# Side-chain swaps in a nanobody against a herpesvirus Sushi domain

## The starting design and how it sits

The starting design is a 125-residue nanobody (VHH) that the prediction cannot place reliably on its target, a Sushi domain from the complement control protein of human herpesvirus 8 type P. All structures and outcomes here are computed, so experiments might show something different.

Target sequence: KSCPNPGEIQNGKVIFHGGQDALKYGANISYVCNEGYFLVGREYVRYCMIGASGQMAWSSSPPFCEK

Starting nanobody: EVQLVESGGGVVQPGGSLRLSCAASGFTLSDYLMYWYRQAAGIERELIASILPNGSAGYVDSVKGRFTISRDNSENTMYLQMNSLRAEDTGLYYCAKLPPPFGGRLSGGRSRLYWGQGTLVTVSS

The predicted pose of the binder on its target:
């Protein structure tokens, strides 16, 4: 089972830290903003976990980049 | 006081190798999400690699398989091993730190990267 594609972040990049297992349970993604932007949100690293419904999901809400 | 100092840059022929170092002071490097960036003339800095506190590495496609990020916690130093260098790898190479420690929350709901001064890599025949 895999997490869904986490999508993109406007004015930044999503970084996959899992190698071949980038979307598997326990994988991490992180976020970085383009120069001149602030990373805004609560969390900057999200993990692939089992959600309340039993489906694979990324933890928390993604952050966003602001000028 | 937080400092990041890059070194190891130089002139190298295509196909050659270099190892860059990023010496950190004022914080424990392995507690943070750390990055390597590079900047070609006239272009904004681009992310090339990152490393999590647990040692998991991430790479952009253009360097995957050629570059390896690593660190030595006893020296509080991060490294970038660059193999099979190409002319397009020419540029200033920077290490960067995201301020919240791993597992921490963004300060004031936002954060920006801390940068070193850069080390110049020239790939030229």
């Amino acid at each position: 089972k895999s997490c869904p594609n986490p999508g993109e972040i406007q004015n930044g990049k999503v970084i996959f830290h899992g190698g071949q297992d980038a979307l598997k349970y326990g994988a991490n993604i992180s976020y970085v903003c383009n120069e001149g932007y602030f990373l805004v949100g609560r969390e900057y690293v999200r993990y692939c976990m089992i959600g309340a419904s039993g489906q694979m999901a990324w933890s928390s809400s993604p952050p966003f980049c602001e000028k | 006081e937080v400092q990041l100092v890059e070194s190891g840059g130089g002139v190298v022929q295509p196909g050659g190798s270099l190892r860059l170092s990023c010496a950190a002071s004022g914080f424990t490097l392995s507690d943070y999400l750390m990055y390597w960036y590079r900047q070609a003339a006239g272009i904004e800095r681009e992310l090339i690699a990152s490393i999590l506190p647990n040692g998991s590495a991430g790479y952009v496609d253009s360097v995957k398989g050629r570059f390896t990020i690593s660190r030595d916690n006893s020296e509080n130093t991060m490294y970038l091993q660059m193999n099979s260098l190409r002319a397009e790898d020419t540029g200033l190479y920077y290490c960067a730190k995201l301020p919240p420690p791993f597992g921490g929350r963004l300060s004031g709901g936002r954060s920006r990267l801390y940068w070193g001064q850069g080390t110049l890599v020239t790939v030229s025949s």

Residues are numbered sequentially along each chain, with no antibody scheme applied. CDR1, CDR2 and CDR3 are the nanobody's variable loops. Each mutant is made from, and compared with, the best design so far, called the incumbent.

## Y35L + R112V

The predicted effect of this pair is probably negative, and the starting design remains the incumbent. In CDR1, Tyr35 gives up its aromatic ring and hydroxyl, while in CDR3, a short hydrophobic valine replaces the long, positively charged Arg112. Neither design has a dependable pose, so contacts cannot tell us which swap matters.

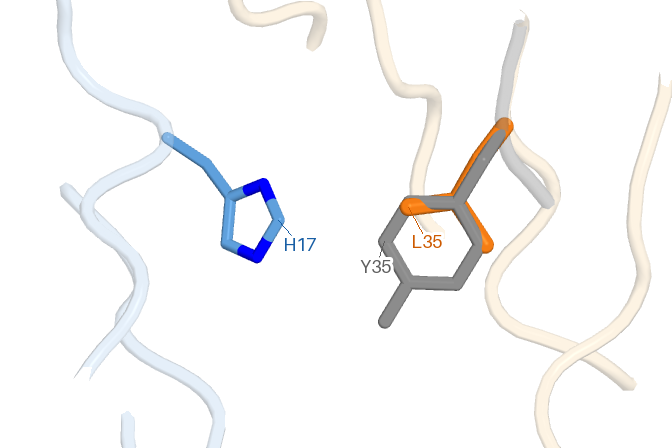
Y35L near target His17, with the old binder laid onto the new pose; the old side chain is gray, the new one orange and target residues blue. Throughout, dashed lines are the polar contacts of just the one model drawn; only those that persist from model to model count as bonds in the text.

## L52I + P100G

This mutant is predicted to bind worse and is dropped. L52I moves a side-chain branch closer to the CDR2 backbone. P100G puts flexible glycine in the middle of three consecutive CDR3 prolines. A looser loop may cost more to order on binding, though this mutant alone cannot separate the swaps.

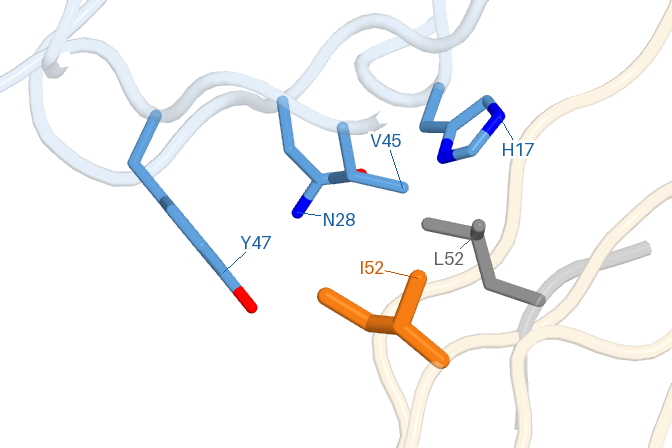
L52I with target His17, Asn28, Val45 and Tyr47.

## L33I + L52I + P99D

Predicted binding is about the same, so the incumbent stays. Leucines in CDR1 and CDR2 become isoleucines, changing shape but not size, and a rigid CDR3 proline becomes a negatively charged aspartate. The pose remains uncertain. A neutral total can mean either that every swap is harmless or that their effects cancel.

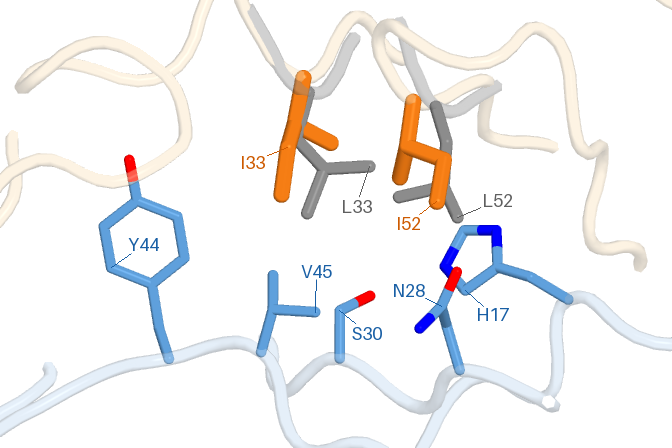
L33I and L52I with target His17, Asn28, Ser30, Tyr44 and Val45.

## G109T

This swap is computed to be roughly neutral and is not kept. Threonine adds a branched polar side chain to CDR3 and restricts the backbone more than glycine does. With neither version settled on the target, this says little about what a formed interface would tolerate.

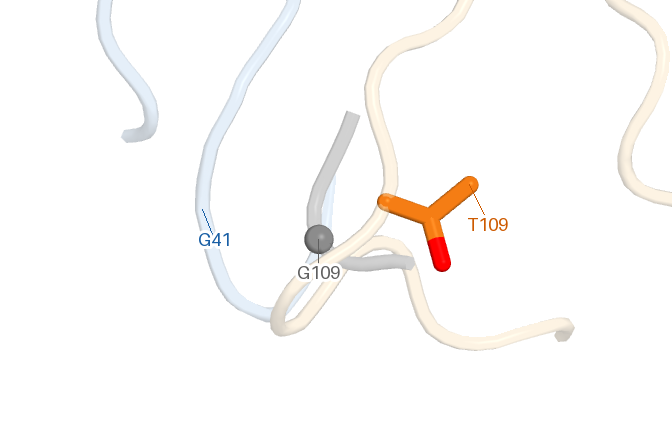
G109T beside target Gly41.

## F102T

Predicted binding hardly changes, and the binder keeps Phe102. Trading a large aromatic ring for a small polar group would usually be costly at a well-buried position, but there is no trustworthy pose to show whether this CDR3 ring is buried.

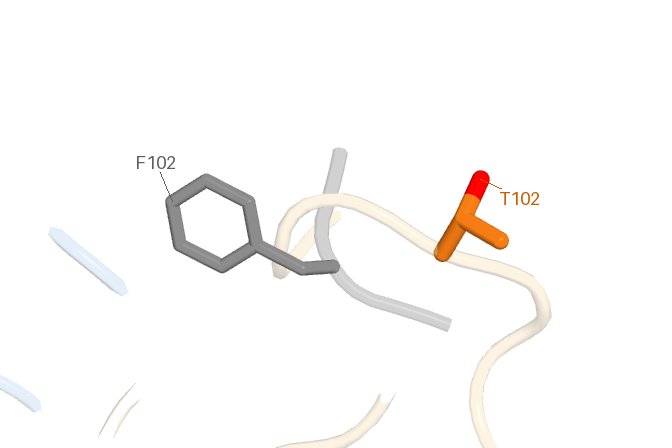
F102T, with the old binder laid onto the new pose and no target residue near enough to draw.

## L52I

On its own, L52I leaves predicted binding about where it was, and the incumbent is unchanged. Reshaping this hydrophobic CDR2 side chain does not define a pose. The result is a useful control, however, because it points to P100G as the likelier cause of the loss with L52I + P100G.

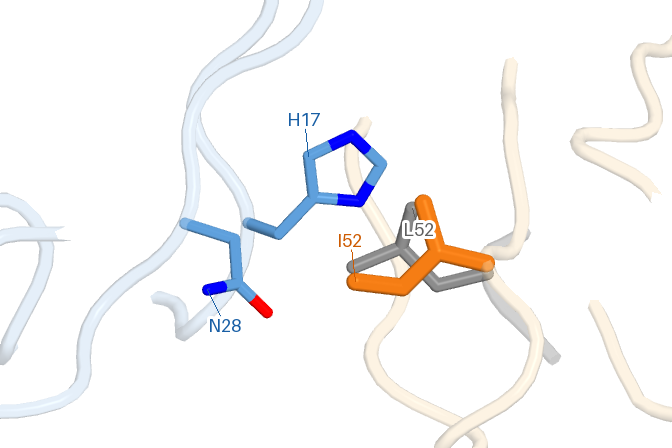
L52I near target His17 and Asn28.

## L33Y + F102L + S111A

Together these swaps are predicted to weaken binding, and none is kept. CDR1 gains a bulky aromatic group at position 33, while CDR3 loses the ring of Phe102 and the hydroxyl of Ser111. Without reliable contacts, the loss cannot be traced to any one change.

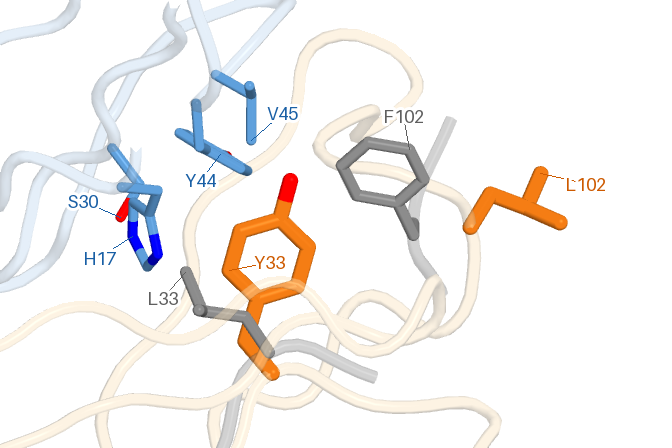
L33Y and F102L with target His17, Ser30, Tyr44 and Val45.

## S111L

The swap is computed to be unfavorable, so Ser111 stays in CDR3. Both this mutant and the one containing S111A replace a small polar residue with a nonpolar one. The loop may prefer serine's hydrogen-bonding ability, although no dependable pose backs that inference.

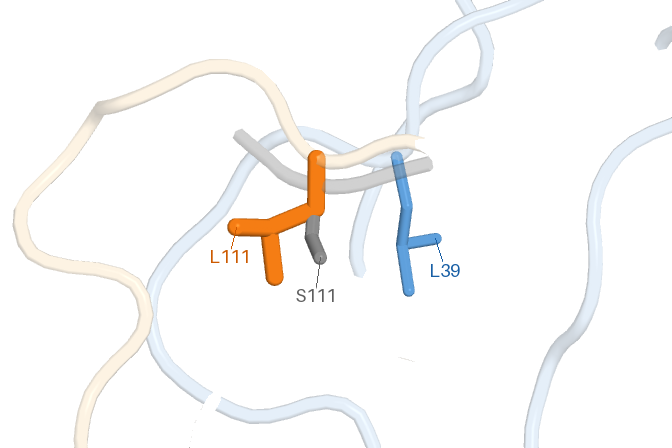
S111L beside target Leu39.

## L33I + L106I

The predicted effect is essentially neutral, leaving the starting design in place. Both positions, one in CDR1 and one in CDR3, remain hydrophobic while their branching shifts. The nanobody's placement is still unresolved, so there are no contacts to interpret.

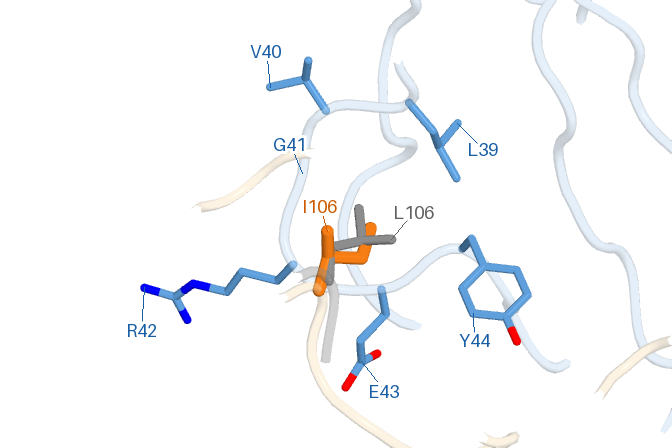
L106I with the target stretch from Leu39 to Tyr44.

## L33I + L52I

This pair is predicted to strengthen binding, and the mutant becomes the incumbent. A credible pose now emerges, in which binder Ile33 rests against target Tyr44 and binder Ile52 against target His17. Isoleucine branches right beside the backbone, and its compact hydrophobic surface may fit these rings better than leucine's does.

The gain seems to depend on the combination, since L52I alone is neutral, as is L33I alongside L106I. L33I has not been tested by itself, though. The earlier neutral triple differs from this mutant only by P99D, which suggests that losing that proline, or adding the charge, cancels the benefit.

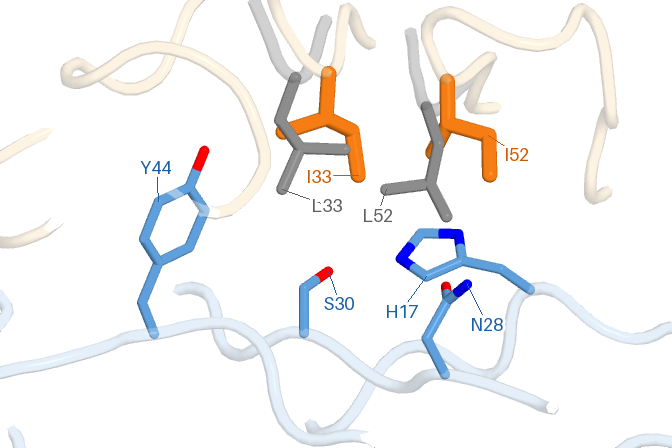
L33I and L52I with target His17, Asn28, Ser30 and Tyr44.

## P101I

The mutant is predicted to bind far worse and is discarded. In the incumbent, Pro101 of CDR3 only grazes target Tyr44, yet with isoleucine the whole pose becomes uncertain. So light a contact does not explain so large a loss. More plausibly, proline holds the loop in a shape that positions its neighbors.

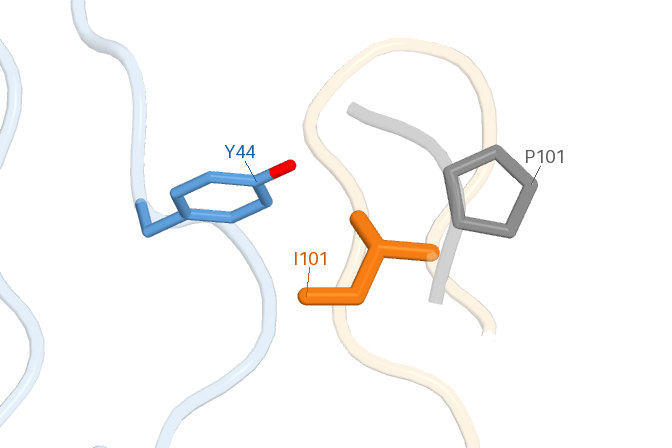
P101I near target Tyr44, with the old binder laid onto the new pose.

## A57T + P100G

The predicted effect is strongly negative, and the incumbent holds. Ala57 in CDR2 has no consistent contact with the target, whereas binder Pro100 lies against target Tyr44 and hydrogen-bonds to it through its own backbone. The mutant has no reliable placement.

P100G is the likelier culprit, because glycine removes both packing surface and rigidity, and the swap also appears in an earlier unfavorable pair. A contribution from A57T cannot be excluded.

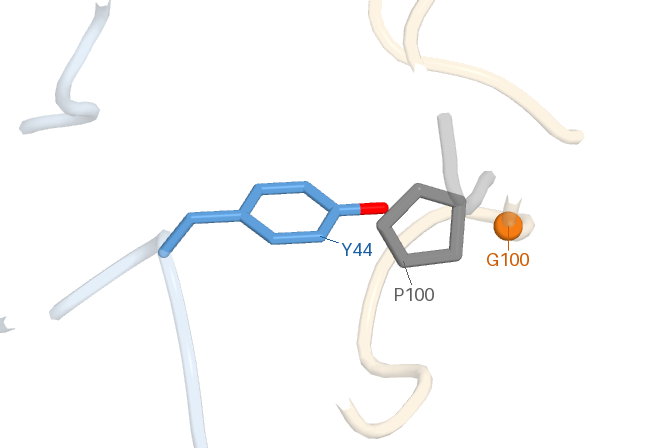
P100G beside target Tyr44.

## I52D + P101N + G103I

These swaps are computed to be highly unfavorable and are not carried forward. Beforehand, binder Ile52 sits against target His17, Pro101 brushes target Tyr44, and Gly103 lightly touches target Tyr44, Val45 and Tyr47. Afterward, no clear pose remains.

Each swap could do harm. Aspartate puts charge into a packing contact, asparagine removes proline's constraint, and isoleucine adds bulk where the loop may need glycine's small size. Their shares cannot be separated.

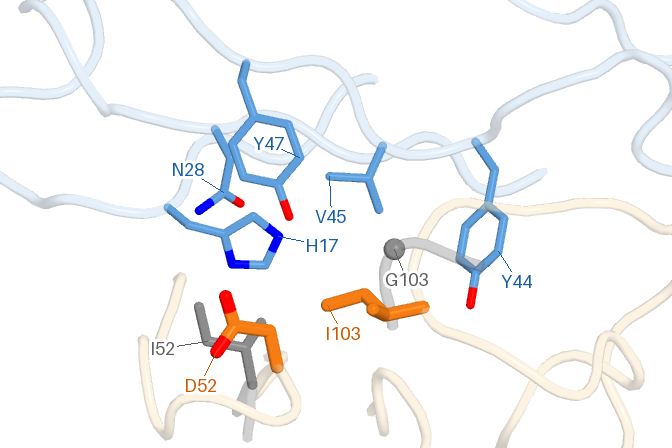
G103I and I52D with target His17, Asn28, Tyr44, Val45 and Tyr47.

## L106Q

This mutant is predicted to bind better and takes over as incumbent. Local contacts do not explain why. Leu106 in CDR3 lies along target Leu39, Val40, Gly41, Arg42 and Tyr44 and shares a main-chain hydrogen bond with Arg42, while the polar Gln106 makes no lasting target contact.

The interface also changes elsewhere. Binder Ile33 gains packing against target Val45, binder Tyr35 hydrogen-bonds to the backbone of target Tyr31, and binder Ser50 meets target Ile15. Binder Arg105 also no longer sits close to the similarly charged target Arg42. Against that, binder Pro100 loses its backbone hydrogen bond to target Tyr44, and binder Phe102 leaves target Val45. The new contacts and reduced repulsion may outweigh the losses.

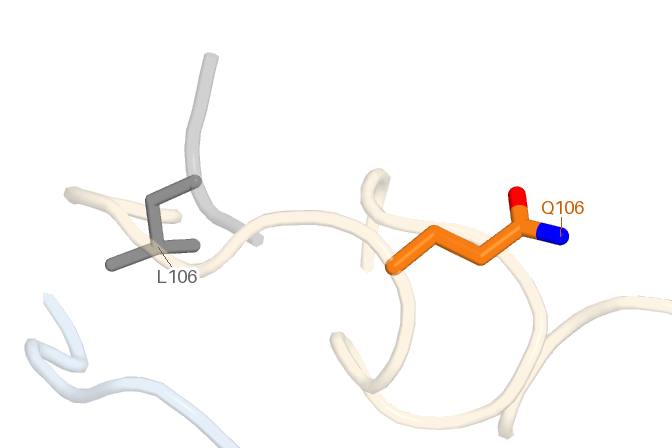
L106Q, with the old binder laid onto the new pose and no target residue close enough to show.

## D31L + G58Y + Q106L

The predicted effect is positive, and all three swaps enter the incumbent. Position 31 in CDR1 has no persistent target contact as either aspartate or leucine. In CDR2, Gly58's backbone hydrogen bond to target His17 gives way to Tyr58, which hydrogen-bonds to target Lys13 and lies against Lys13 and Ile15. Tyrosine suits such a patch, offering a ring for the hydrocarbon surfaces and a hydroxyl for polar partners.

Q106L reverses the previous swap, restoring leucine's packing and its main-chain bond with target Arg42. In the nanobody framework, Arg45 gains a backbone hydrogen bond to target Glu35, and Leu47 meets target Lys13. Binder Pro100 recovers its bond to target Tyr44. Meanwhile, binder Ile33 loses target Val45, and binder Tyr35 loses target Ile15 and Tyr31.

Tyr58 is an appealing explanation for the gain, but no mutant isolates it, and this result does not establish that leucine beats glutamine at position 106.

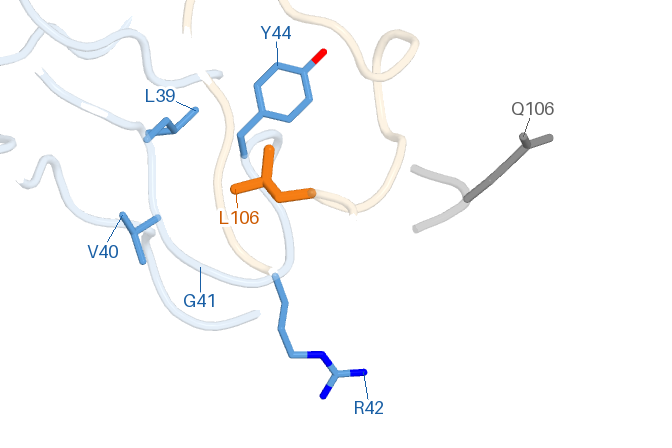
Q106L with target Leu39, Val40, Gly41, Arg42 and Tyr44, with the old binder laid onto the new pose.

## The final design: D31L + L33I + L52I + G58Y

This last incumbent is the best design overall. It is predicted to bind far better than the start, with moderate confidence in the modelled interface.

Final sequence: EVQLVESGGGVVQPGGSLRLSCAASGFTLSLYIMYWYRQAAGIERELIASIIPNGSAYYVDSVKGRFTISRDNSENTMYLQMNSLRAEDTGLYYCAKLPPPFGGRLSGGRSRLYWGQGTLVTVSS

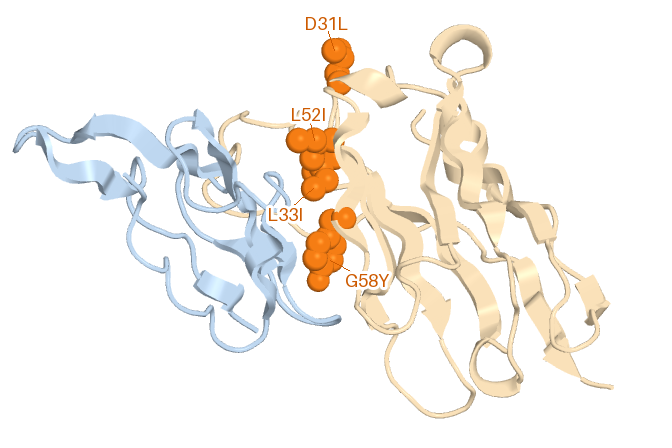
The whole final complex, with the target pale blue, the binder pale orange and side chains that differ from the start as orange spheres.

## What this target wants from a binder

The predictions favor compact hydrophobic side chains against target Tyr44 and His17, supplied together by binder Ile33 and Ile52. Target Lys13 and Ile15 accommodate aromatic and aliphatic partners in binder Tyr58 and Leu47, while target Glu35 forms a salt bridge with the positive binder Arg45.

They also favor a CDR3 that keeps its prolines at positions 99 to 101. Binder Leu98 and Pro100 press against target Tyr44, which also hydrogen-bonds with the backbones of Pro100 and Pro101. The ring of binder Phe102 covers target His17, Asn28 and Val45. Farther along, binder Leu106, Gly109 and Ser111 make main-chain bonds with target Arg42, Gly41 and Leu39, respectively, and binder Arg110 and Arg112 rest on target Phe38. Many of these are modelled contacts whose individual value is untested, and position 106 appears in improved designs as both leucine and glutamine.

The predictions argue against replacing the prolines, most clearly Pro101, and against leucine at binder position 111. Tyrosine at 33, aspartate at 52 and isoleucine at 103 also deserve caution, although each appears only alongside other swaps.